Side chain swaps in a minibinder against a Nocardia SUKH-4 immunity protein

A tryptophan on one of the target's helices is the landmark of this binding site, a surface of loops and helices rich in aspartate and glutamate. The target is the SUKH-4 immunity protein of a toxin-antitoxin system from Nocardia, and the binder is a 90-residue miniprotein with three helices.

Target sequence: MGNLHEPGRPEDLPDAELLWKRWAGVAIATFDREEQDVPSQHRAGHWIDDEGLHWDDRGGTWWVMKWFGGGRALLVGEDESSKVKFHENPIDLLAGAPEWVPGNYLRNLIDTAMVGCVYWFDEGAWHRAPYPDDLTDDGLDSGISALTTRADAVEKITDWLMFGAEDAGVADLCDQLVDAGERGTVTESVLRNFATEMTRLQEQYYPADEYEDDEGFQPKTSADIATMFVLARRAGLDTPSWTGTLGVTD

Starting binder sequence: RAERRRLERARVRMAREFNRRLDALLERVAGMSNKDASRAFKELKGELREDYVAERDSFGSYRHKVEFRRTYFEVYRVVWKRFLAFLASR

Modelled complex:
């Protein structure tokens, strides 16, 4: 994986729509019905909810992306590598932000959580507040960097699904789903095929005759697939021309 | 059956080991700036994650791997909160 800058620069990030759809694709590919009832402050992994797209490792890394429509997006997060929270002179992470950037939400988040950086996408480009010359890292490169390339995003999926590094068939299947998300061509049929083939591959890796019924991989049900599609639609993965929003509270 | 018992005890064992590693780190970084202490903590996080992956992959059962992952995240969160409290208290 290529290194991003330390501290991050707006040009380190892919186009907001590409990042959004890739992240949402990762969240769909790692869908777990048992996690759907877990409150967000306890949930781990990648997921989609009313607040937007999430990545959280339950420790020093958490990220949220929000989609405002009209070419406008917000990325806020924290990685333990960020020095923003320890900088001697406080850094105004919202300096220069346009009015649509939700200042009330972000200031409350900064006051109640460890926020390492804020980036917003507007007028075809990412932006952030100016940093003092002595800030050495805002955490962008450690927490979000795997989503900046397709290959690393696929690797996040395969690792989360507990596959060995050598299983190229699983990686190809995951790549196909992420690609469909990036193109806005996810359908319920696409999701059903993904789930069916993933079950077949996982049963090869975890043969049922070696495990009790409750110890093996559990296939996705039709209800699971329907829920995955609802989530995909909420994030706009079912259309190349999405005009919706997600996670907008102000 | 041996995997299930190993998994059931994993939270206590992991909490003990991770907190022991954190205690050693906090002693080592006591005279460092918050910036340098945080860099050292990032190194510890990497080591703990490598240990987690190795032990996770040693389970044969898919469900046991998933449950172990959840246990890792729960234990690690406690370690992370302790580190933040250490930085805030000095």
């Amino acid at each position: 994986m290529g290194n991003l800058h330390e501290p991050g620069r707006p040009e380190d990030l892919p186009d907001a729509e590409l990042l959004w759809k890739r992240w949402a694709g990762v969240a769909i590919a790692t869908f777990d019905r048992e996690e759907q009832d877990v409150p967000s402050q306890h949930r781990a992994g990648h997921w989609i909810d009313d607040e937007g797209l999430h990545w959280d490792d339950r420790g020093g890394t958490w990220w949220v992306m929000k989609w405002f429509g009209g070419g406008r997006a917000l990325l806020v997060g924290e990685d333990e590598s960020s020095k923003v929270k320890f900088h001697e002179n406080p850094i105004d992470l919202l300096a220069g932000a346009p009015e649509w950037v939700p200042g009330n939400y972000l200031r409350n988040l900064i006051d109640t959580a460890m926020v390492g950086c804020v980036y917003w996408f507007d007028e075809g480009a990412w932006h952030r507040a100016p940093y003092p010359d002595d800030l050495t890292d805002d955490g962008l490169d450690s927490g979000i960097s795997a989503l900046t390339t397709r290959a690393d995003a696929v690797e996040k999926i395969t690792d989360w699904l507990m596959f060995g590094a050598e299983d190229a068939g699983v990686a190809d299947l995951c790549d196909q789903l992420v690609d469909a998300g990036e193109r806005g061509t996810v359908t319920e049929s696409v999701l059903r095929n993904f789930a069916t083939e993933m079950t077949r591959l996982q049963e090869q890796y975890y043969p049922a005759d070696e495990y009790e019924d409750d110890e093996g991989f559990q296939p996705k049900t039709s209800a699971d697939i329907a829920t995955m599609f609802v989530l995909a639609r909420r994030a706009g993965l079912d259309t190349p021309s999405w005009t919706g929003t997600l996670g907008v509270t102000d | 059956r041996a995997e299930r018992r190993r998994l059931e005890r994993a939270r206590v064992r992991m909490a003990r080991e991770f907190n022991r590693r954190l205690d050693a780190l906090l002693e080592r970084v006591a005279g460092m700036s918050n910036k340098d202490a945080s860099r050292a903590f990032k190194e510890l996080k990497g080591e703990l994650r490598e240990d987690y992956v190795a032990e996770r992959d040693s389970f044969g059962s898919y469900r046991h791997k998933v449950e172990f992952r959840r246990t890792y995240f729960e234990v690690y969160r406690v370690v992370w909160k302790r580190f933040l409290a250490f930085l805030a208290s000095r």

Every structure and every effect on binding described here comes from computation, not measurement. In the starting model, the binder meets the target mainly through helices 2 and 3, with its Arg69 and Phe73 resting against that tryptophan, Trp160. Each step makes one or more swaps in the template, meaning the best design so far, and is judged against it.

1. What does glycine in place of Lys35, on the binder's helix 2, do? Result: The swap is predicted to boost binding greatly, and it enters the template. Lys35 lies against the target's Lys83 and Thr136, whereas glycine only grazes Lys83. Removing a long, positive side chain from beside another lysine plausibly relieves repulsion or crowding, although the binder's Arg39 now sits near that same target charge.

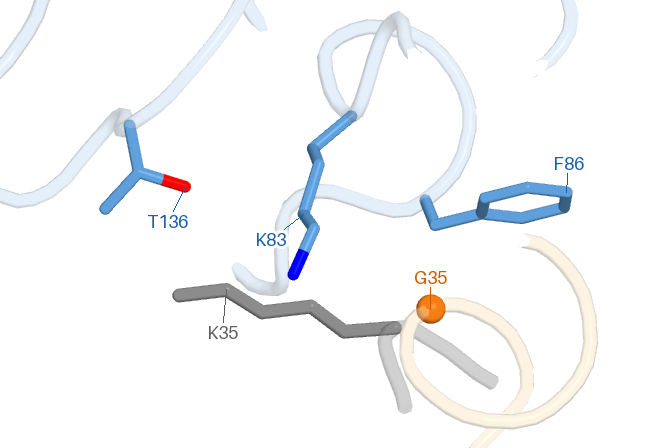
Glycine in place of Lys35, with the old side chain in gray, the new residue in orange and the target's Lys83, Phe86 and Thr136 in blue. In every panel, a dashed line is a polar contact in that particular model; the description keeps to bonds found in a majority of the models.

2. How does tyrosine in place of Ser38, one turn along helix 2, fare? Result: It is predicted to diminish binding, so the template keeps serine. Ser38 makes a hydrogen bond to the backbone of the target's Glu80. Tyrosine trades that bond for packing against the target's Glu80, Phe86 and Met114, while the binder's Leu87 loses touch with Phe86. New polar contacts appear elsewhere, but the large ring may disturb a spot better suited to a small hydrogen-bonding residue.

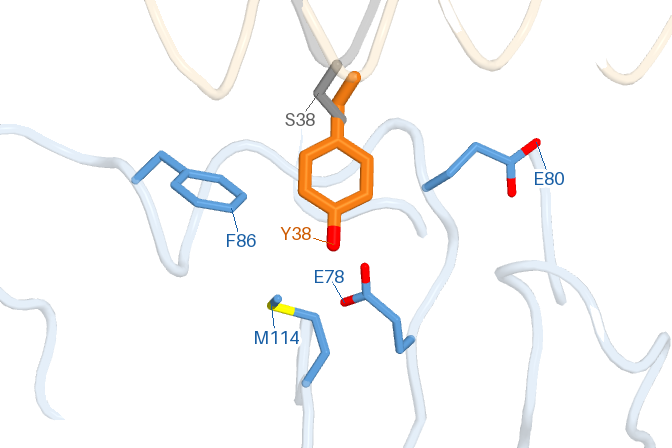
Tyrosine in place of Ser38, with the target's Glu78, Glu80, Phe86 and Met114.

3. What happens with glycine in place of Arg69, on helix 3? Result: This change is predicted to diminish binding sharply and is dropped. Arg69 lies along the target's Trp160 and Met162 and donates a hydrogen bond to the Trp160 backbone. Glycine makes no lasting contact, and new bonds from the binder's Ser61 and Arg63 do not make up the difference. The likely cost is a lost anchor, perhaps compounded by glycine's tendency to loosen a helix.

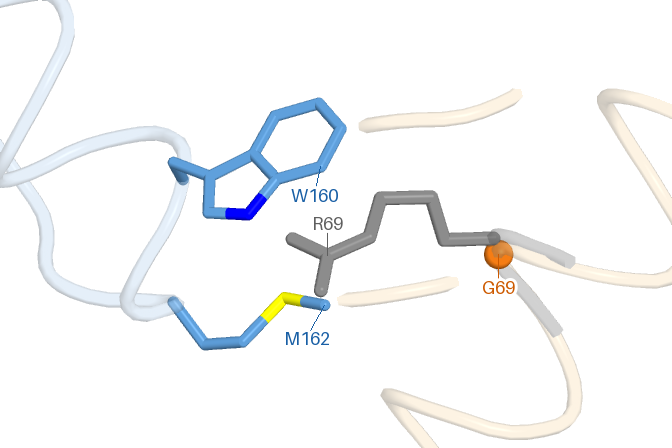
Glycine in place of Arg69, with the target's Trp160 and Met162.

4. What about arginine in place of Lys42, leucine in place of Arg49 and phenylalanine in place of Lys65, all at once? Result: Together they are predicted to diminish binding severely, and none is kept. On the template's helix 2, Lys42 touches the target's Ser81 and Arg49 forms a salt bridge with its Asp159. On helix 3, Lys65 lies against the target's Met162 and Tyr206, hydrogen bonding to the latter. The variant cannot be placed reliably on the target, so its contacts are unknown and no single swap can be blamed.

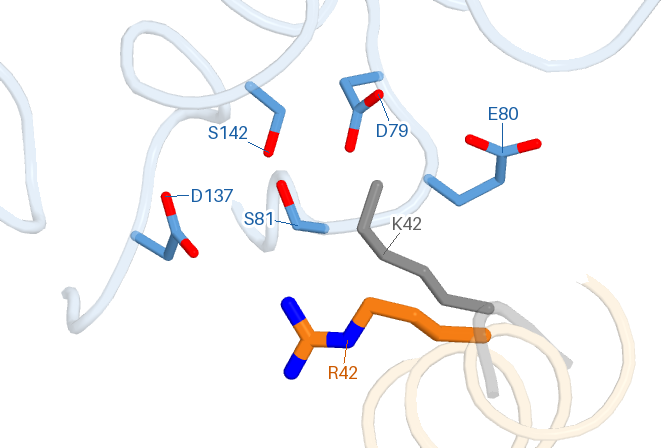
Arginine in place of Lys42, laid onto the template's pose, with the target's Asp79, Glu80, Ser81, Asp137 and Ser142.

5. How does the design respond to methionine in place of Tyr76, on helix 3? Result: A large boost in binding is predicted, and this variant becomes the template. Tyr76 rests on the target's Gly59 and hydrogen bonds to its Glu80, while methionine only brushes the target's Arg58 and Gly59. Those contacts alone do not explain the gain. A slimmer, flexible side chain may let other residues settle: the binder's Lys45 now touches Gly59 and bonds to its backbone, and the binder's Arg63 pairs with the target's Glu34.

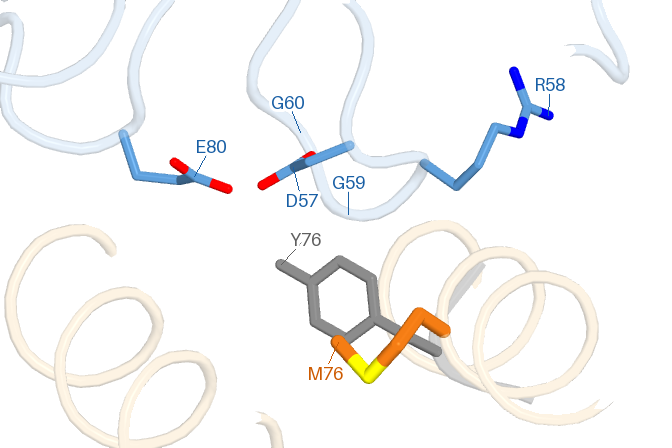
Methionine in place of Tyr76, with the target's Asp57, Arg58, Gly59, Gly60 and Glu80.

6. What comes of tyrosine in place of Arg70, also on helix 3? Result: Predicted binding stays about the same, and the template stands. A salt bridge to the target's Glu34 gives way to a hydrogen bond to its Glu35, and the binder's Lys42 and Lys45 gain some packing. One polar contact with this acidic pair seems to serve about as well as the other.

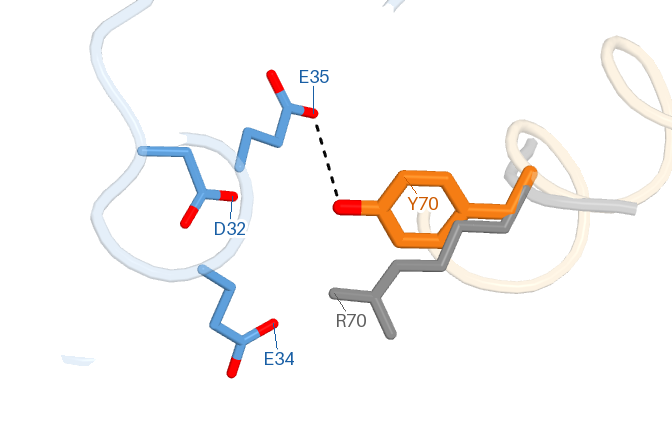
Tyrosine in place of Arg70, with the target's Asp32, Glu34 and Glu35.

7. What does a charge reversal on helix 3, aspartate in place of Arg77, bring? Result: It is predicted to boost binding and is carried forward. Arg77 hydrogen bonds to the target's His42 but holds a positive charge close to the target's Arg58. Aspartate gives up His42, keeps the packing and the backbone-to-backbone hydrogen bond with Arg58, and adds a salt bridge to it. Turning repulsion into attraction is the likeliest explanation, though contacts also shift elsewhere, including a new bridge from the binder's Arg69 to the target's Asp32.

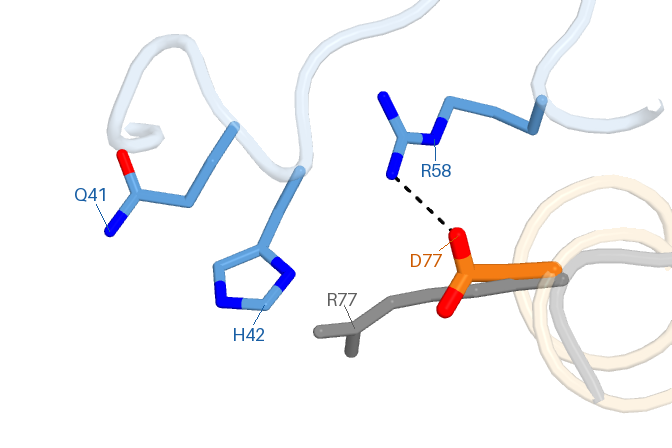
Aspartate in place of Arg77, with the target's Gln41, His42 and Arg58.

8. How do glycine in place of Arg1, aspartate in place of Arg39 and tyrosine in place of Phe41 fare together? Result: The trio is predicted to boost binding, and all three join the template. At the chain's start, glycine loses only a glancing contact with the target's Glu212. On helix 2, Asp39 forms a salt bridge with the target's Lys83, where arginine presents a like charge. Tyr41 keeps phenylalanine's packing against the target's Glu80 and also reaches its Gly59, bonding to the backbone there as the binder's Lys45 ceases to. Both helix 2 swaps look chemically favorable, but the credit cannot be divided among the three.

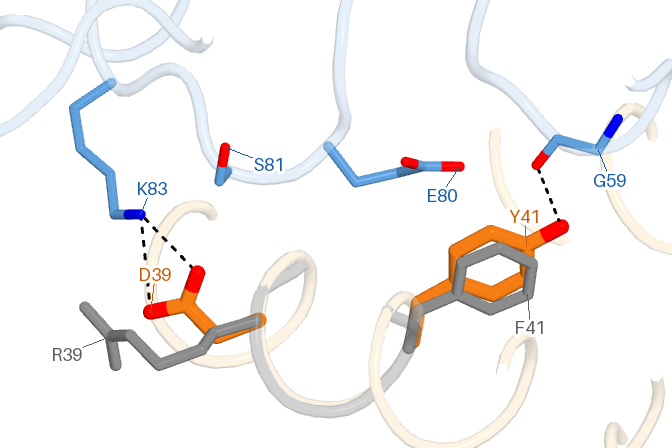
Tyrosine in place of Phe41 and aspartate in place of Arg39, with the target's Gly59, Glu80, Ser81 and Lys83.

9. What follows from glutamine in place of Asn19, glutamine in place of Arg49 and serine in place of Val78? Result: The set is predicted to leave binding essentially unchanged and is not adopted. Binder positions 19, on helix 1, and 78, on helix 3, have no stable contact with the target before or after. Gln49 loses the salt bridge to the target's Asp159, which suggests that this bridge is dispensable.

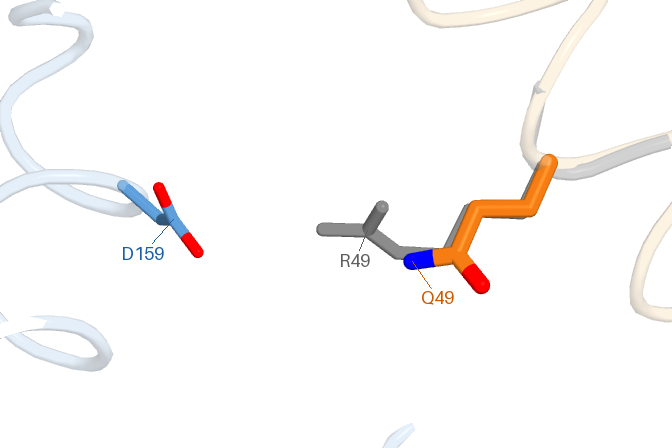
Glutamine in place of Arg49, with the target's Asp159.

10. What is the effect of methionine in place of Val66, on helix 3? Result: Little change in binding is predicted, so valine stays. Valine skims the target's Asp32, Glu34 and Met162, and the longer methionine settles against Met162. That packing may be offset by two losses: the salt bridge from the binder's Arg4 to the target's Glu215, and the hydrogen bond from the binder's Lys65 to the target's Tyr206.

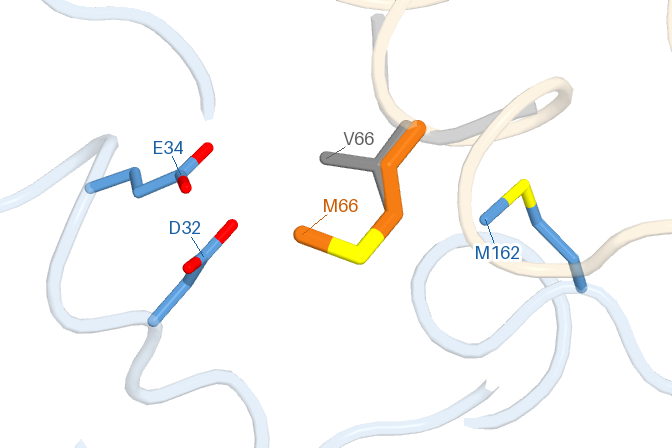
Methionine in place of Val66, with the target's Asp32, Glu34 and Met162.

11. What do alanine in place of Gly35, arginine in place of Gly60 and histidine in place of Phe73 do as a group? Result: Predicted binding holds about level, and the template is retained. Ala35 makes fuller contact with the target's Lys83. In the loop before helix 3, Arg60 leans on the target's Tyr211, replacing glycine's backbone hydrogen bond. His73 keeps phenylalanine's contacts with the target's Ala44, Arg58 and Trp160, but not Asp57. Each swap may be tolerated, though opposing effects could also cancel.

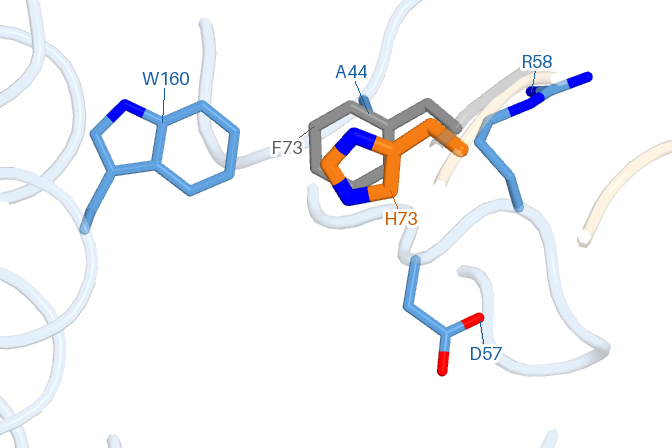
Histidine in place of Phe73, with the target's Ala44, Asp57, Arg58 and Trp160.

12. How does lysine in place of Leu84, late in helix 3, compare? Result: It is predicted neither to boost nor to diminish binding appreciably, and leucine remains. Leu84 makes a hydrophobic contact with the target's Met114, which lysine hardly reaches. This contact apparently contributes little on its own.

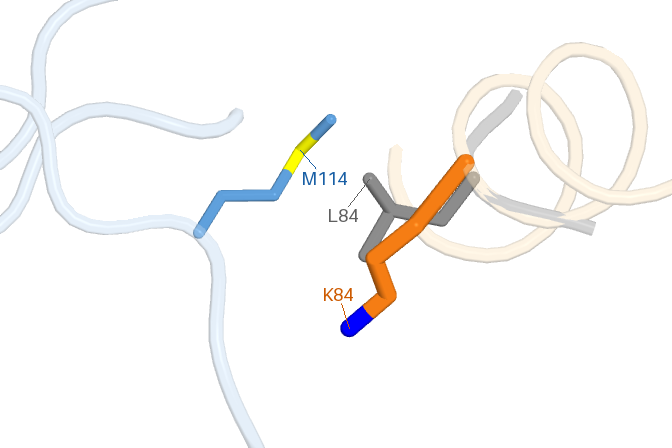
Lysine in place of Leu84, with the target's Met114.

13. What happens with valine in place of Arg49 as the only swap? Result: Binding is expected to be much the same, so the template keeps arginine. Valine has no lasting contact with the target, and the salt bridge to its Asp159 disappears. As in step 9, that bridge seems to be worth little, perhaps because water competes well for both charges.

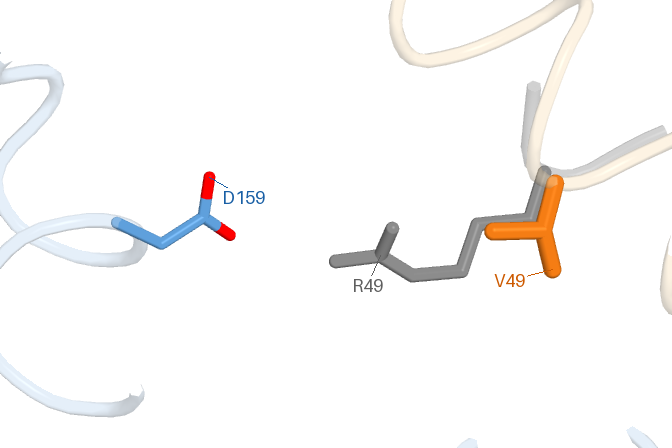
Valine in place of Arg49, with the target's Asp159.

14. What about tryptophan in place of Leu87, near the end of helix 3? Result: The swap makes no real difference to predicted binding and is left out. Leucine touches the target's Phe86, while the larger ring spans both Phe86 and Met114. Elsewhere, the binder's Asp77 gains a hydrogen bond and its Lys42 loses one. Covering more of this hydrophobic patch brings no evident reward.

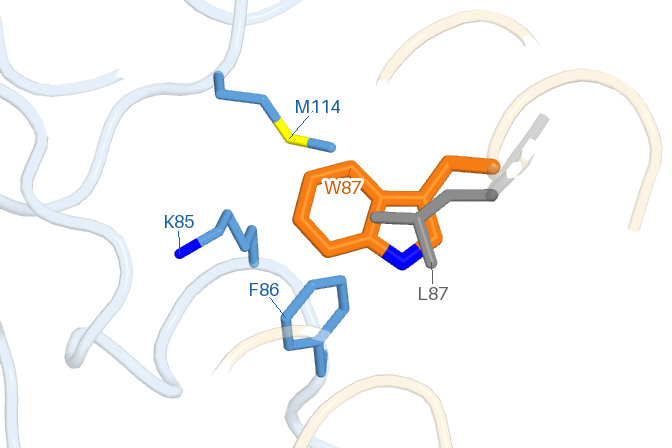
Tryptophan in place of Leu87, with the target's Lys85, Phe86 and Met114.

15. How does glutamine in place of Asn34, on helix 2, turn out? Result: Computed binding is about equal to the template's, so asparagine stays. Both amide side chains rest against the target's Phe86, and the extra methylene group finds no new partner.

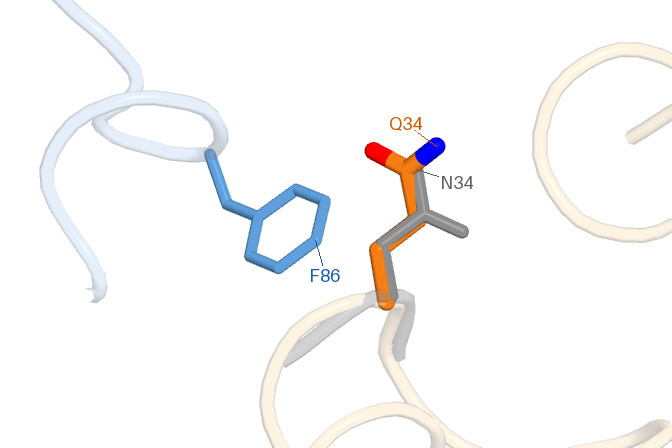
Glutamine in place of Asn34, with the target's Phe86.

16. What does arginine in place of Gly60 do by itself? Result: This loop swap is predicted to leave binding roughly where it is, and it is not taken up. Arginine keeps the backbone hydrogen bond to the target's Tyr211, lies against that residue and adds a salt bridge to the target's Glu210. The cost of ordering a long, flexible side chain may cancel the added contacts.

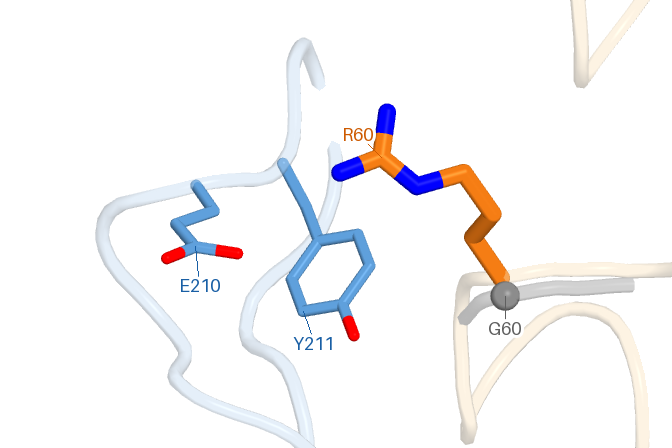
Arginine in place of Gly60, with the target's Glu210 and Tyr211.

The best design overall is the template from step 8, which is predicted to bind far better than the start and has a confidently modelled interface. It carries Gly1, Gly35, Asp39, Tyr41, Met76 and Asp77.

Final binder sequence: GAERRRLERARVRMAREFNRRLDALLERVAGMSNGDASDAYKELKGELREDYVAERDSFGSYRHKVEFRRTYFEVMDVVWKRFLAFLASR

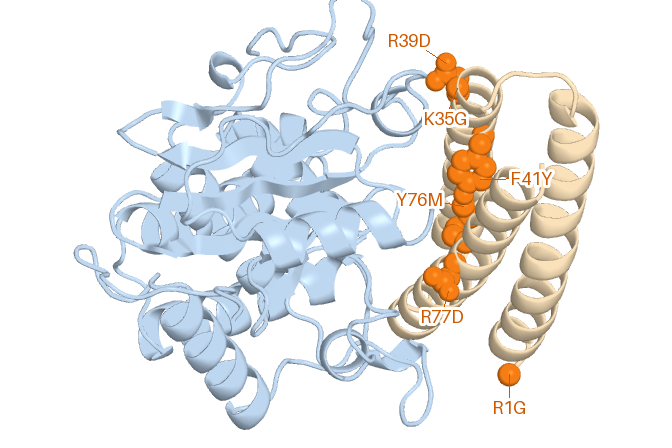
The whole final complex, with the target in pale blue, the binder in pale orange and the side chains that differ from the start as orange spheres.

So what does this target want from a binder? The predictions favor matching charge locally. The site is mostly acidic, and the binder's Lys42, Lys45, Arg63 and Arg70 all find carboxylate partners. The target's Arg58 and Lys83 are the exceptions: they favor aspartate at binder position 77, a small uncharged residue at 35 and probably aspartate at 39, which is tested only in combination.

For shape, the predictions favor arginine at binder position 69 against the target's Trp160, with a ring at 73 alongside. Near the target's Gly59 and Glu80, they favor serine at binder position 38, flexible methionine at 76 and possibly tyrosine at 41. Binder positions 34, 49, 60, 66, 70, 84 and 87 accept the single swaps tried with little predicted effect, even where contacts are added. The choices to avoid in the binder are positive charges facing the target's Arg58 or Lys83, tyrosine at 38 or 76, glycine at 69, and the combination of Arg42, Leu49 and Phe65.